Q: The target is a Nostocales response regulator with CheY-like receiver and winged-helix DNA-binding domains, possibly shown only in part: MKILLIEPELSELSDKNNFFQWLENNGFTVSVAENTSAAIYKAKSELPDLIICNIVEVELDNYYLPKALCEFPTTAIIPLIFAIDKMTQANIRKTMEMGADDCISQSCTEKELLNAIAIRLDRLAFIRQWCTIQASENRFG

The starting nanobody, numbered sequentially: QVQLVESGGGLVQVGGSLRLSCVVSGSLFFIMSVGWYRQAPGKRREMVADIFWVGGTLYAGSVKGRFTISRDNAKKTSYLQMNNVKPEDTGVYYCRLFFVEEYWGQGTQVTVSS

A model of the two together, with the target as the first chain:
């Protein structure tokens, strides 16, 4: 199972959390992108199962990643989690309005990160399986 | 590396009950969906029941109300409780772990006799 982790090239952010290490220790294959352009390229070429965006501040001008992912069905279905520093009502609203599927704290625990991932992937697995069952039962497509 | 071992198959009389078990070894069990599939002679393998991490269950229409899928995460085990079995329930029952990749067990035979 592959996760695309987007971390801006800031050494200070890498000191705040251990997302990469936590994900690898739990059996995920982790691909890292250092900016949004690299993230879009890797999302299209590698088709990760989930994307985590570790942004420092929530700014509307930096929201083109969700829009770019939605341009193609193959990347539009990939769950997108934003990890943000300040969990204020305004920052959460901006993050969700950009098109994120979930928003978590950069200061979250390993358990909180893994649970957020599990919930997003579980919902997608349910939907995919339900659609497969409906297609096979209908036979008239 | 993930491995699945089914058990609990055998002969059961029409209207009887049987409980199948699937023991899983490997990482990521807590985030993978668990399913049971069956294959009767001369038929395609068909879905029986699925259980998802956070609480969704799906059942084939032919078994709904008679079969119950469950999971015990501490034992890394899924169960299929088969009640009020019918002749059409005869077949090889396979445990499936699925997510992006899928893993199958060897299958366990269930034979419903009149």
């Amino acid at each position: 199972m592959k996760i695309l982790l987007i971390e801006p090239e800031l050494s200070e952010l890498s000191d705040k959390n251990n997302f990469f290490q936590w994900l690898e220790n739990n059996g995920f294959t982790v691909s890292v992108a250092e900016n949004t352009s690299a993230a879009i390229y890797k999302a299209k070429s590698e088709l990760p199962d989930l994307i985590i965006c570790n942004i420092v501040e929530v700014e509307l001008d930096n929201y083109y990643l969700p829009k770019a992912l939605c341009e193609f069905p193959t990347t539009a279905i990939i769950p997108l989690i934003f990890a943000i520093d300040k969990m204020t009502q305004a920052n959460i609203r901006k993050t969700m309005e950009m098109g994120a599927d979930d928003c978590i704290s950069q200061s979250c625990t390993e358990k909180e990160l893994l649970n957020a991932i599990a919930i997003r992937l579980d919902r997608l697995a349910f939907i995919r399986q339900w659609c497969t069952i409906q297609a096979s039962e209908n036979r008239f497509g | 590396q993930v491995q699945l071992v089914e058990s609990g198959g055998g002969l059961v009389q029409v209207g009887g009950s049987l409980r199948l078990s699937c023991v899983v070894s490997g990482s990521l069990f807590f985030i993978m969906s668990v399913g049971w599939y069956r294959q009767a002679p001369g038929k395609r393998r068909e879905m029986v029941a699925d259980i998802f991490w956070v609480g969704g269950t799906l059942y084939a229409g032919s078994v709904k109300g008679r079969f119950t899928i469950s999971r015990d995460n501490a034992k890394k085990t899924s169960y299929l409780q088969m009640n009020n079995v019918k002749p059409e329930d005869t077949g090889v029952y396979y445990c499936r772990l699925f997510f992006v990749e899928e893993y199958w067990g060897q299958g366990t035979q269930v034979t419903v006799s009149s």

A: Every structure and binding effect here is computed rather than measured.

Q: What do the nanobody swaps Leu28Asp in CDR1 and Leu58Tyr in CDR2 do?

A: Neither leucine has known contacts, since the starting design cannot be placed reliably. The mutant comes out behind in the prediction. It cannot be placed either, so the cause is unclear.

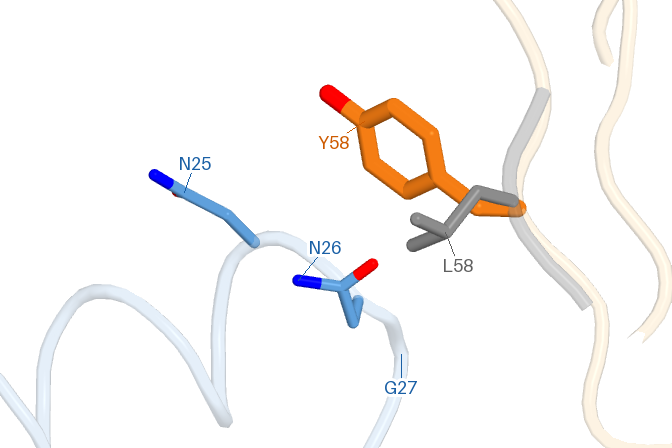
Leu58Tyr near target Asn25, Asn26 and Gly27, with old side chains gray, new ones orange and target residues blue. Dashes in these pictures mark polar contacts in a single prediction; the discussion ignores those that don't recur across predictions.

Q: And Phe52Asn in CDR2 with Phe99Lys in CDR3?

A: These phenylalanines also lack assigned partners. Predicted binding is weaker, and the pose remains uncertain. Trading two rings for polar groups may remove useful hydrophobic surface.

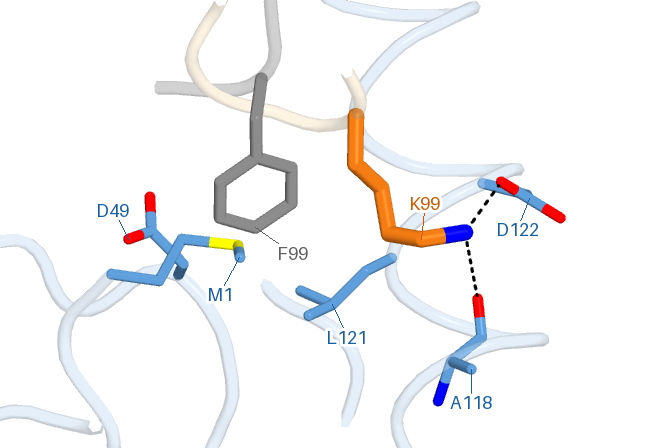
Phe99Lys near target Met1, Asp49 and Leu121.

Q: What about Gly55Tyr in CDR2?

A: The glycine has no side chain and no known contact. This swap is expected to enhance affinity greatly, making it the best design so far. A defined pose appears, with Tyr55 against target Asp122, Arg123 and Phe126. Its ring probably helps seat the loop on that helix.

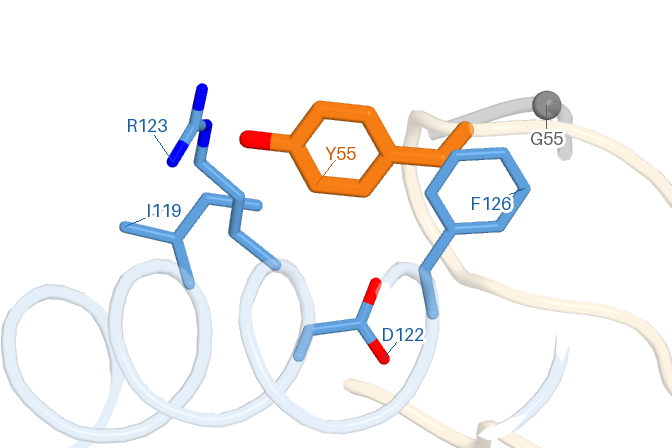
Gly55Tyr beside target Asp122, Arg123 and Phe126.

Q: From there, what happens with Trp53Gly and Tyr55Arg?

A: Trp53 makes a backbone hydrogen bond to target Asp122, next to Tyr55's patch. The mutant falls far behind in the prediction and has no reliable pose. Glycine may loosen the loop, or arginine may be repelled by target Arg123.

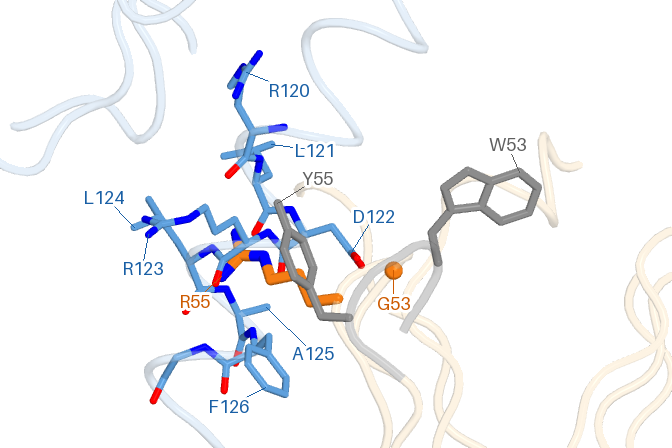
Trp53Gly and Tyr55Arg overlaid on the earlier pose, near target Asp122, Arg123 and Phe126.

Q: How does Leu28Ile fare?

A: Nanobody Leu28 only grazes target Asn26. Predicted binding is about the same. Isoleucine grazes it too, suggesting that shape matters little here. Elsewhere, framework Met47 reaches target Gln129, while the nanobody's Phe52 leaves it and Phe30 leaves target Asn115.

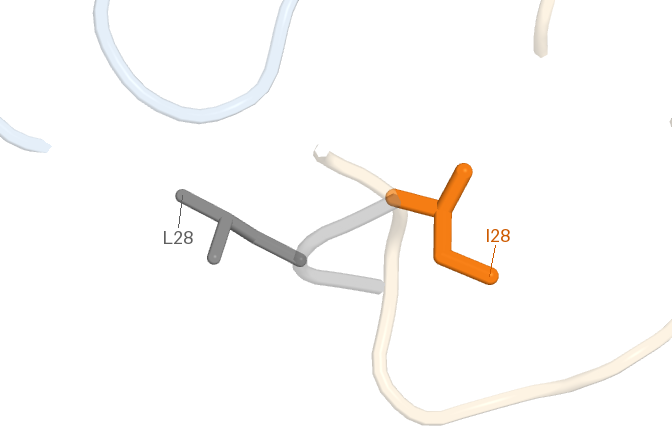
Leu28Ile, with no target residue close enough to draw.

Q: And Leu28Glu, Phe30Trp and Phe52Leu together?

A: Besides Leu28's light touch, Phe30 rests on target Lys111 and Asn115, and Phe52 on target Asp122, Ala125, Phe126 and Gln129. The combination is expected to reduce affinity sharply. The pose becomes uncertain. Losing Phe52's broad ring is a plausible cause, though any of the three could contribute.

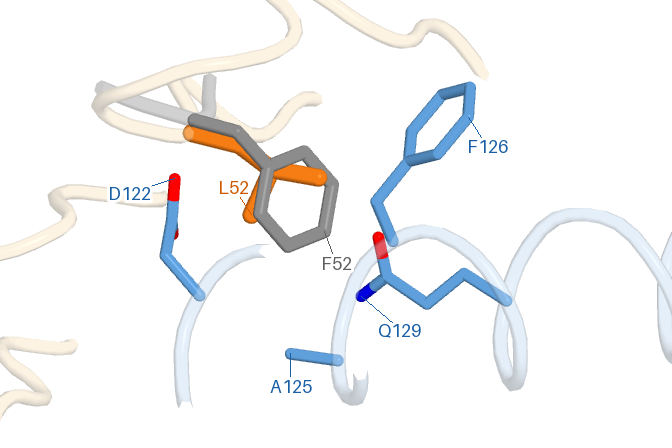
Phe52Leu beside target Asp122, Ala125, Phe126 and Gln129.

Q: What of Tyr55Ala, Leu58Phe and Phe98His?

A: Tyr55 covers its helical patch, Leu58 meets target Phe126, Gln129, Trp130 and Ile133, and Phe98 brushes target Met1 and Gln129. The prediction comes out roughly level. Phe58 keeps all of leucine's partners, while Ala55 and His98 hold none steadily. Nanobody Trp53 and Val54 now pack against target Asp122 and Phe126 respectively, perhaps compensating, so Tyr55 is not indispensable in this combination.

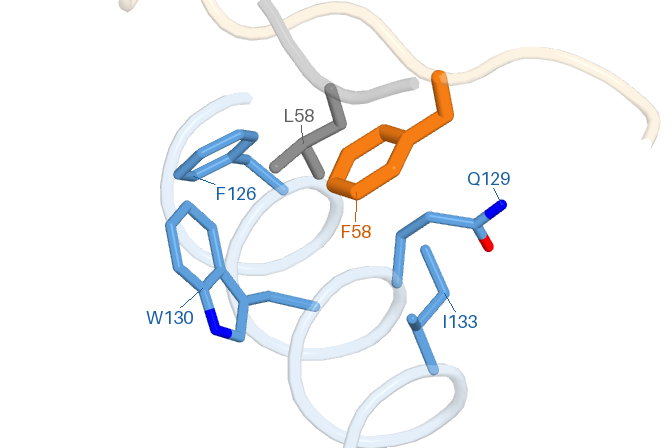
Leu58Phe beside target Phe126, Gln129, Trp130 and Ile133.

Q: Does Leu28Phe change anything?

A: With Leu28 retained, the starting point is again that faint contact with target Asn26. Expected affinity hardly moves. The ring finds no lasting partner, consistent with a peripheral position in this pose, although nanobody Val54 gains a backbone hydrogen bond to target Asp122.

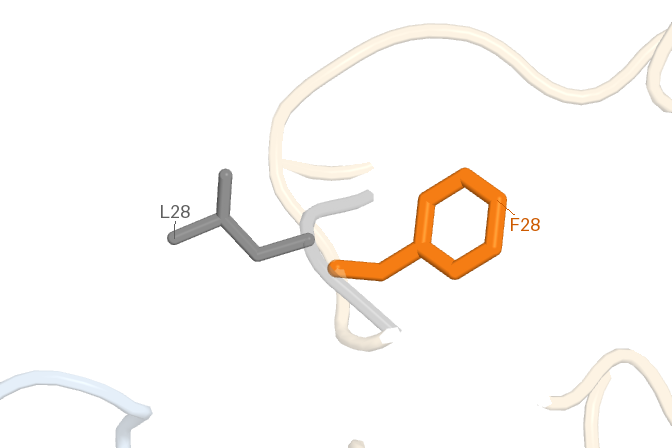
Leu28Phe, with no target residue within drawing range.

Q: What about Phe29Ile with Ile31Met in CDR1?

A: Phe29 lies against target Asn26, Phe28 and Leu114, and Ile31 against target Ala118. Predicted binding is essentially unchanged. Ile29 has no stable contact, Met31 just reaches target Phe28 and Ala118, and nanobody Phe30 leaves target Asn115. The lost contacts apparently contribute little.

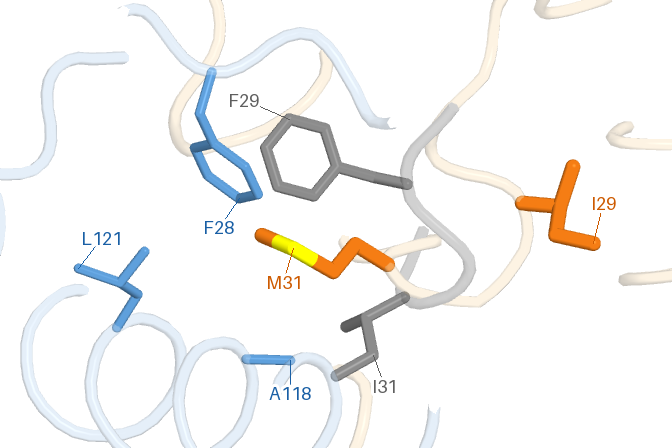
Phe29Ile and Ile31Met near target Phe28, Ala118 and Leu121.

Q: And Phe98Tyr in CDR3?

A: Phe98 skims target Met1 and Gln129. The mutant ties in the prediction and is not kept. Tyr98 packs against and hydrogen-bonds to Gln129, which nanobody Asp50 now touches too. The new bond may merely replace one with water.

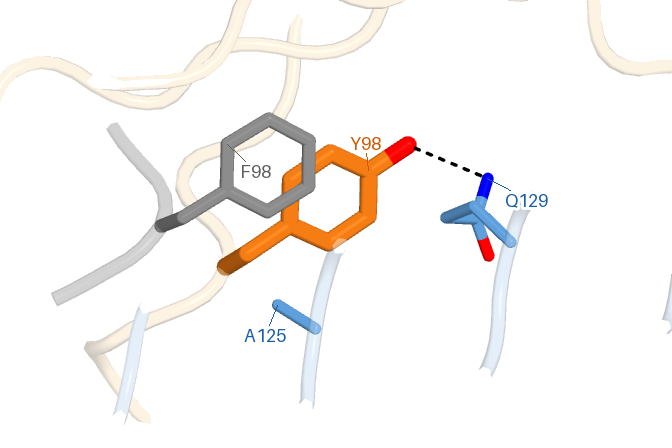
Phe98Tyr beside target Ala125 and Gln129.

Q: What do Met32Leu, Trp53Arg and Val54Lys do?

A: Met32 has no steady partner, Trp53 has its backbone bond to target Asp122, and Val54 brushes that aspartate. Predicted binding is much stronger, and this becomes the best design so far. Arg53 hydrogen-bonds to target Asn115 and packs on Ala118 and Asp122. Both Arg53 and Lys54 make backbone bonds to Asp122, while Leu32 grazes target Leu121. The pose shifts, bringing nanobody Leu28 and Ile31 onto target Phe28 in place of nanobody Phe29. Positive charge near the aspartate may help, but no single swap can be credited.

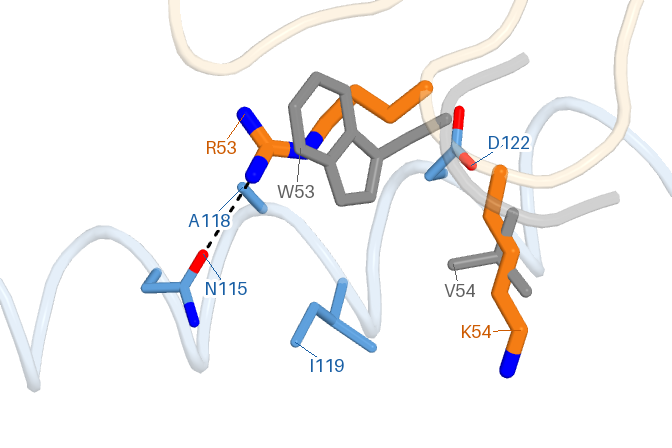
Trp53Arg and Val54Lys beside target Asn115, Ala118, Ile119 and Asp122.

Q: On that design, what about Leu32Arg, Ser33Asp and Arg53Tyr?

A: Leu32 and Arg53 make the contacts just described, and Ser33 hydrogen-bonds to target Asp122. Predicted binding is far weaker. No dependable pose emerges. Asp33 would put like charges together, one possible cause among three swaps.

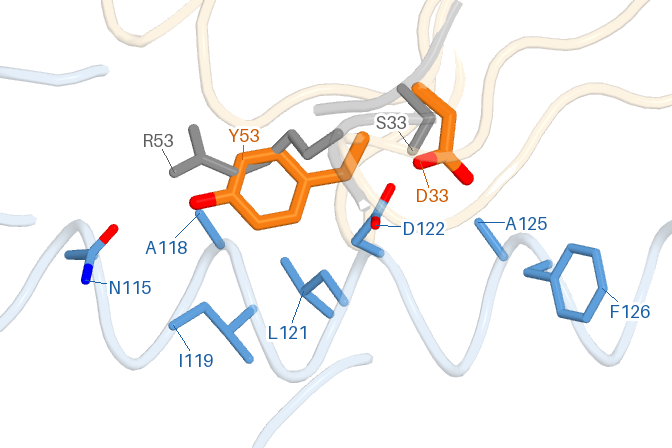
Ser33Asp and Arg53Tyr overlaid on the earlier pose, near target Asn115, Ala118 and Asp122.

Q: And Ser33Leu alone?

A: This replaces the serine bonded to target Asp122. The mutant comes out well behind in the prediction. Leu33 only brushes target Met1, and the pose moves, pulling nanobody Leu28 and Ile31 off target Phe28. Leucine cannot supply the hydrogen bond and may be too bulky.

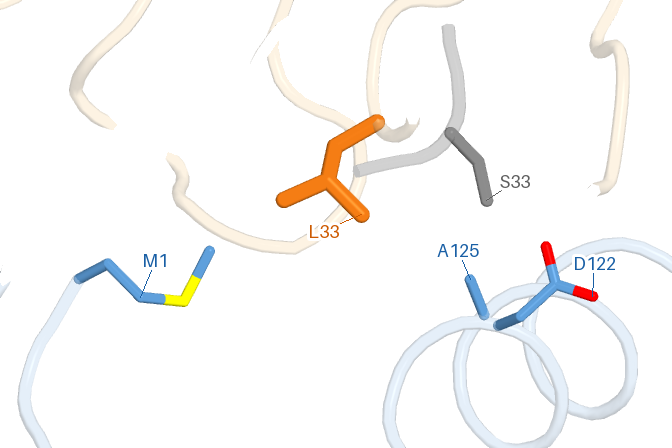
Ser33Leu near target Met1, Asp122 and Ala125.

Q: What about Ser33Arg?

A: The same serine bond is at stake. This swap is expected to reduce affinity greatly. Despite its complementary charge, Arg33 scarcely reaches target Asp122 and Ala125. The nanobody shifts, losing those same contacts with target Phe28 and its Tyr37 hydrogen bond to target Gln129. Space probably matters more than charge here.

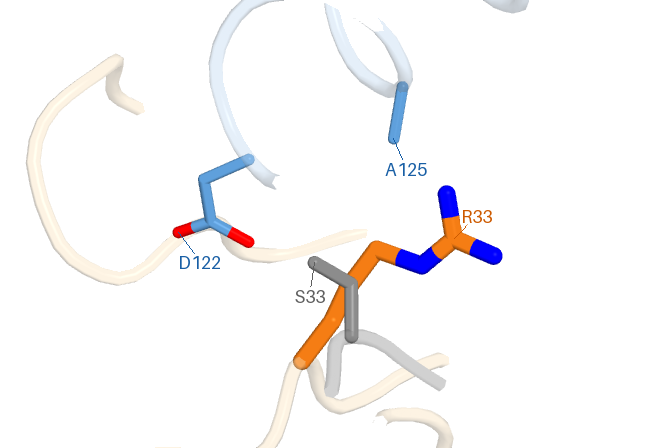
Ser33Arg near target Asp122 and Ala125.

Q: And Ser33Tyr?

A: Tyrosine keeps a hydroxyl, the group serine offers target Asp122. Predicted binding is much weaker, with no trustworthy pose. Together, these swaps suggest that the site needs a small hydrogen-bond donor.

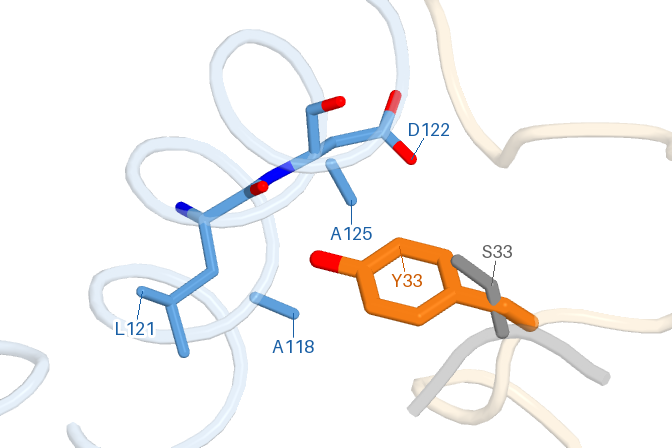
Ser33Tyr near target Ala118, Leu121, Asp122 and Ala125.

Q: How do Phe52Leu and Phe99Tyr fare together?

A: Phe52 spans target Asp122, Ala125, Phe126 and Gln129, while Phe99 nestles among target Met1, Asp49, Leu121, Leu124 and Ala125. The pair lands far behind in the prediction, and the pose is unresolved. Leucine may cover too little helix, or the added hydroxyl may not fit Phe99's mostly hydrophobic pocket.

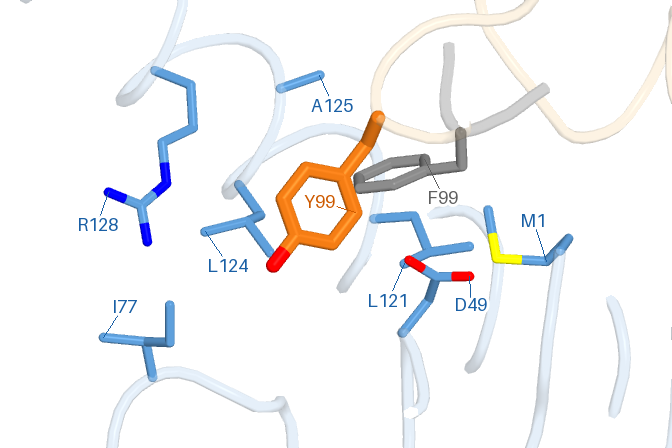
Phe99Tyr among target Met1, Asp49, Leu121, Leu124 and Ala125.

Q: What about Ile31Tyr with Arg53Leu?

A: Ile31 touches target Phe28 and Ala118, and Arg53 engages target Asn115, Ala118 and Asp122. The mutant comes out ahead in the prediction and becomes the best design so far. Tyr31 keeps isoleucine's partners and adds target Asn26 and Leu114, while nanobody Leu28 gains target Met1. Leu53 gives up the Asn115 bond but retains the packing and backbone bond. Wider coverage by the ring may explain the gain, though the swaps are not separated. Positive charge at 53 appears unnecessary.

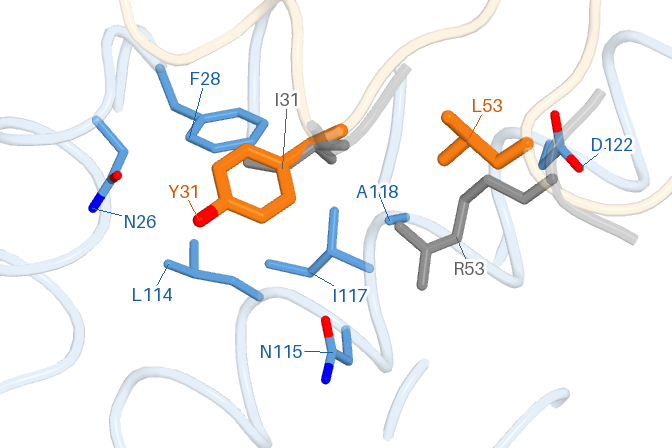
Ile31Tyr and Arg53Leu near target Asn26, Phe28, Leu114, Ala118 and Asp122.

Q: And Leu58Phe on that design?

A: Leu58 sits against target Phe126, Gln129, Trp130 and Ile133. Predicted binding is far weaker. Phe58 keeps only Phe126, although nanobody Phe52 gains contact with target Asp122. The ring was tolerated earlier alongside Tyr55Ala and Phe98His, so its fit probably depends on the surrounding residues and pose.

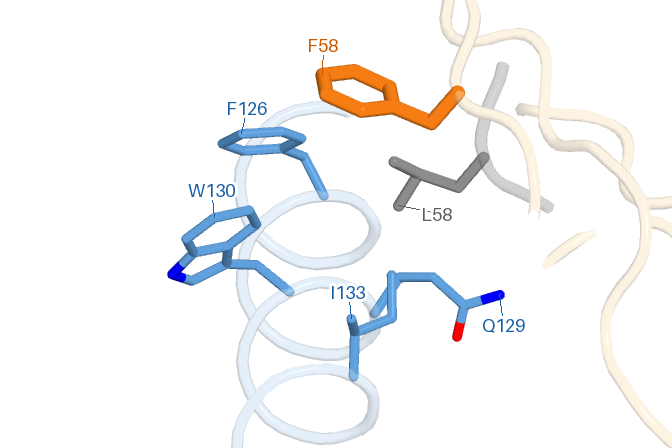
Leu58Phe near target Phe126, Gln129, Trp130 and Ile133.

Q: Which design is best overall?

A: The one carrying Ile31Tyr, Met32Leu, Trp53Leu, Val54Lys and Gly55Tyr. It has a well-defined modelled interface and far stronger predicted binding than the start.

Its sequence: QVQLVESGGGLVQVGGSLRLSCVVSGSLFFYLSVGWYRQAPGKRREMVADIFLKYGTLYAGSVKGRFTISRDNAKKTSYLQMNNVKPEDTGVYYCRLFFVEEYWGQGTQVTVSS

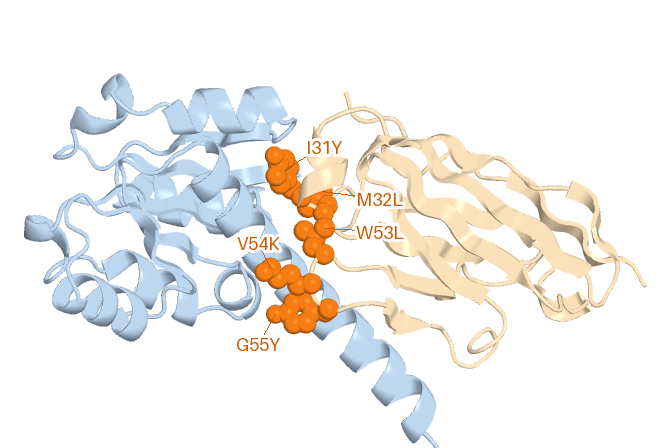
The final complex, with the target pale blue, the nanobody pale orange and changed side chains as orange spheres.

Q: What does this target want from a binder?

A: The predictions favor hydrophobic coverage of the target helix from Leu114 to Ile133, with polar anchors. Nanobody Phe52 and Tyr55 lay rings against target Phe126, Leu58 reaches target Trp130 and Ile133, and Phe99 fills the pocket by target Leu121 and Leu124. Nanobody Tyr31 bridges target Phe28 and Ala118. Hydrogen bonds link the backbones of nanobody Leu53 and Lys54 to target Asp122, Tyr55 to target Arg123, and Asp50 to target Gln129.

They also favor keeping a small serine at nanobody position 33 and avoiding bulk there, as well as phenylalanine at 58 in this design. Replacing Phe52 or Phe99 looks risky, though each is only changed in combination. Nanobody positions 28, 29 and 98 seem more forgiving of conservative swaps, at least in the earlier pose.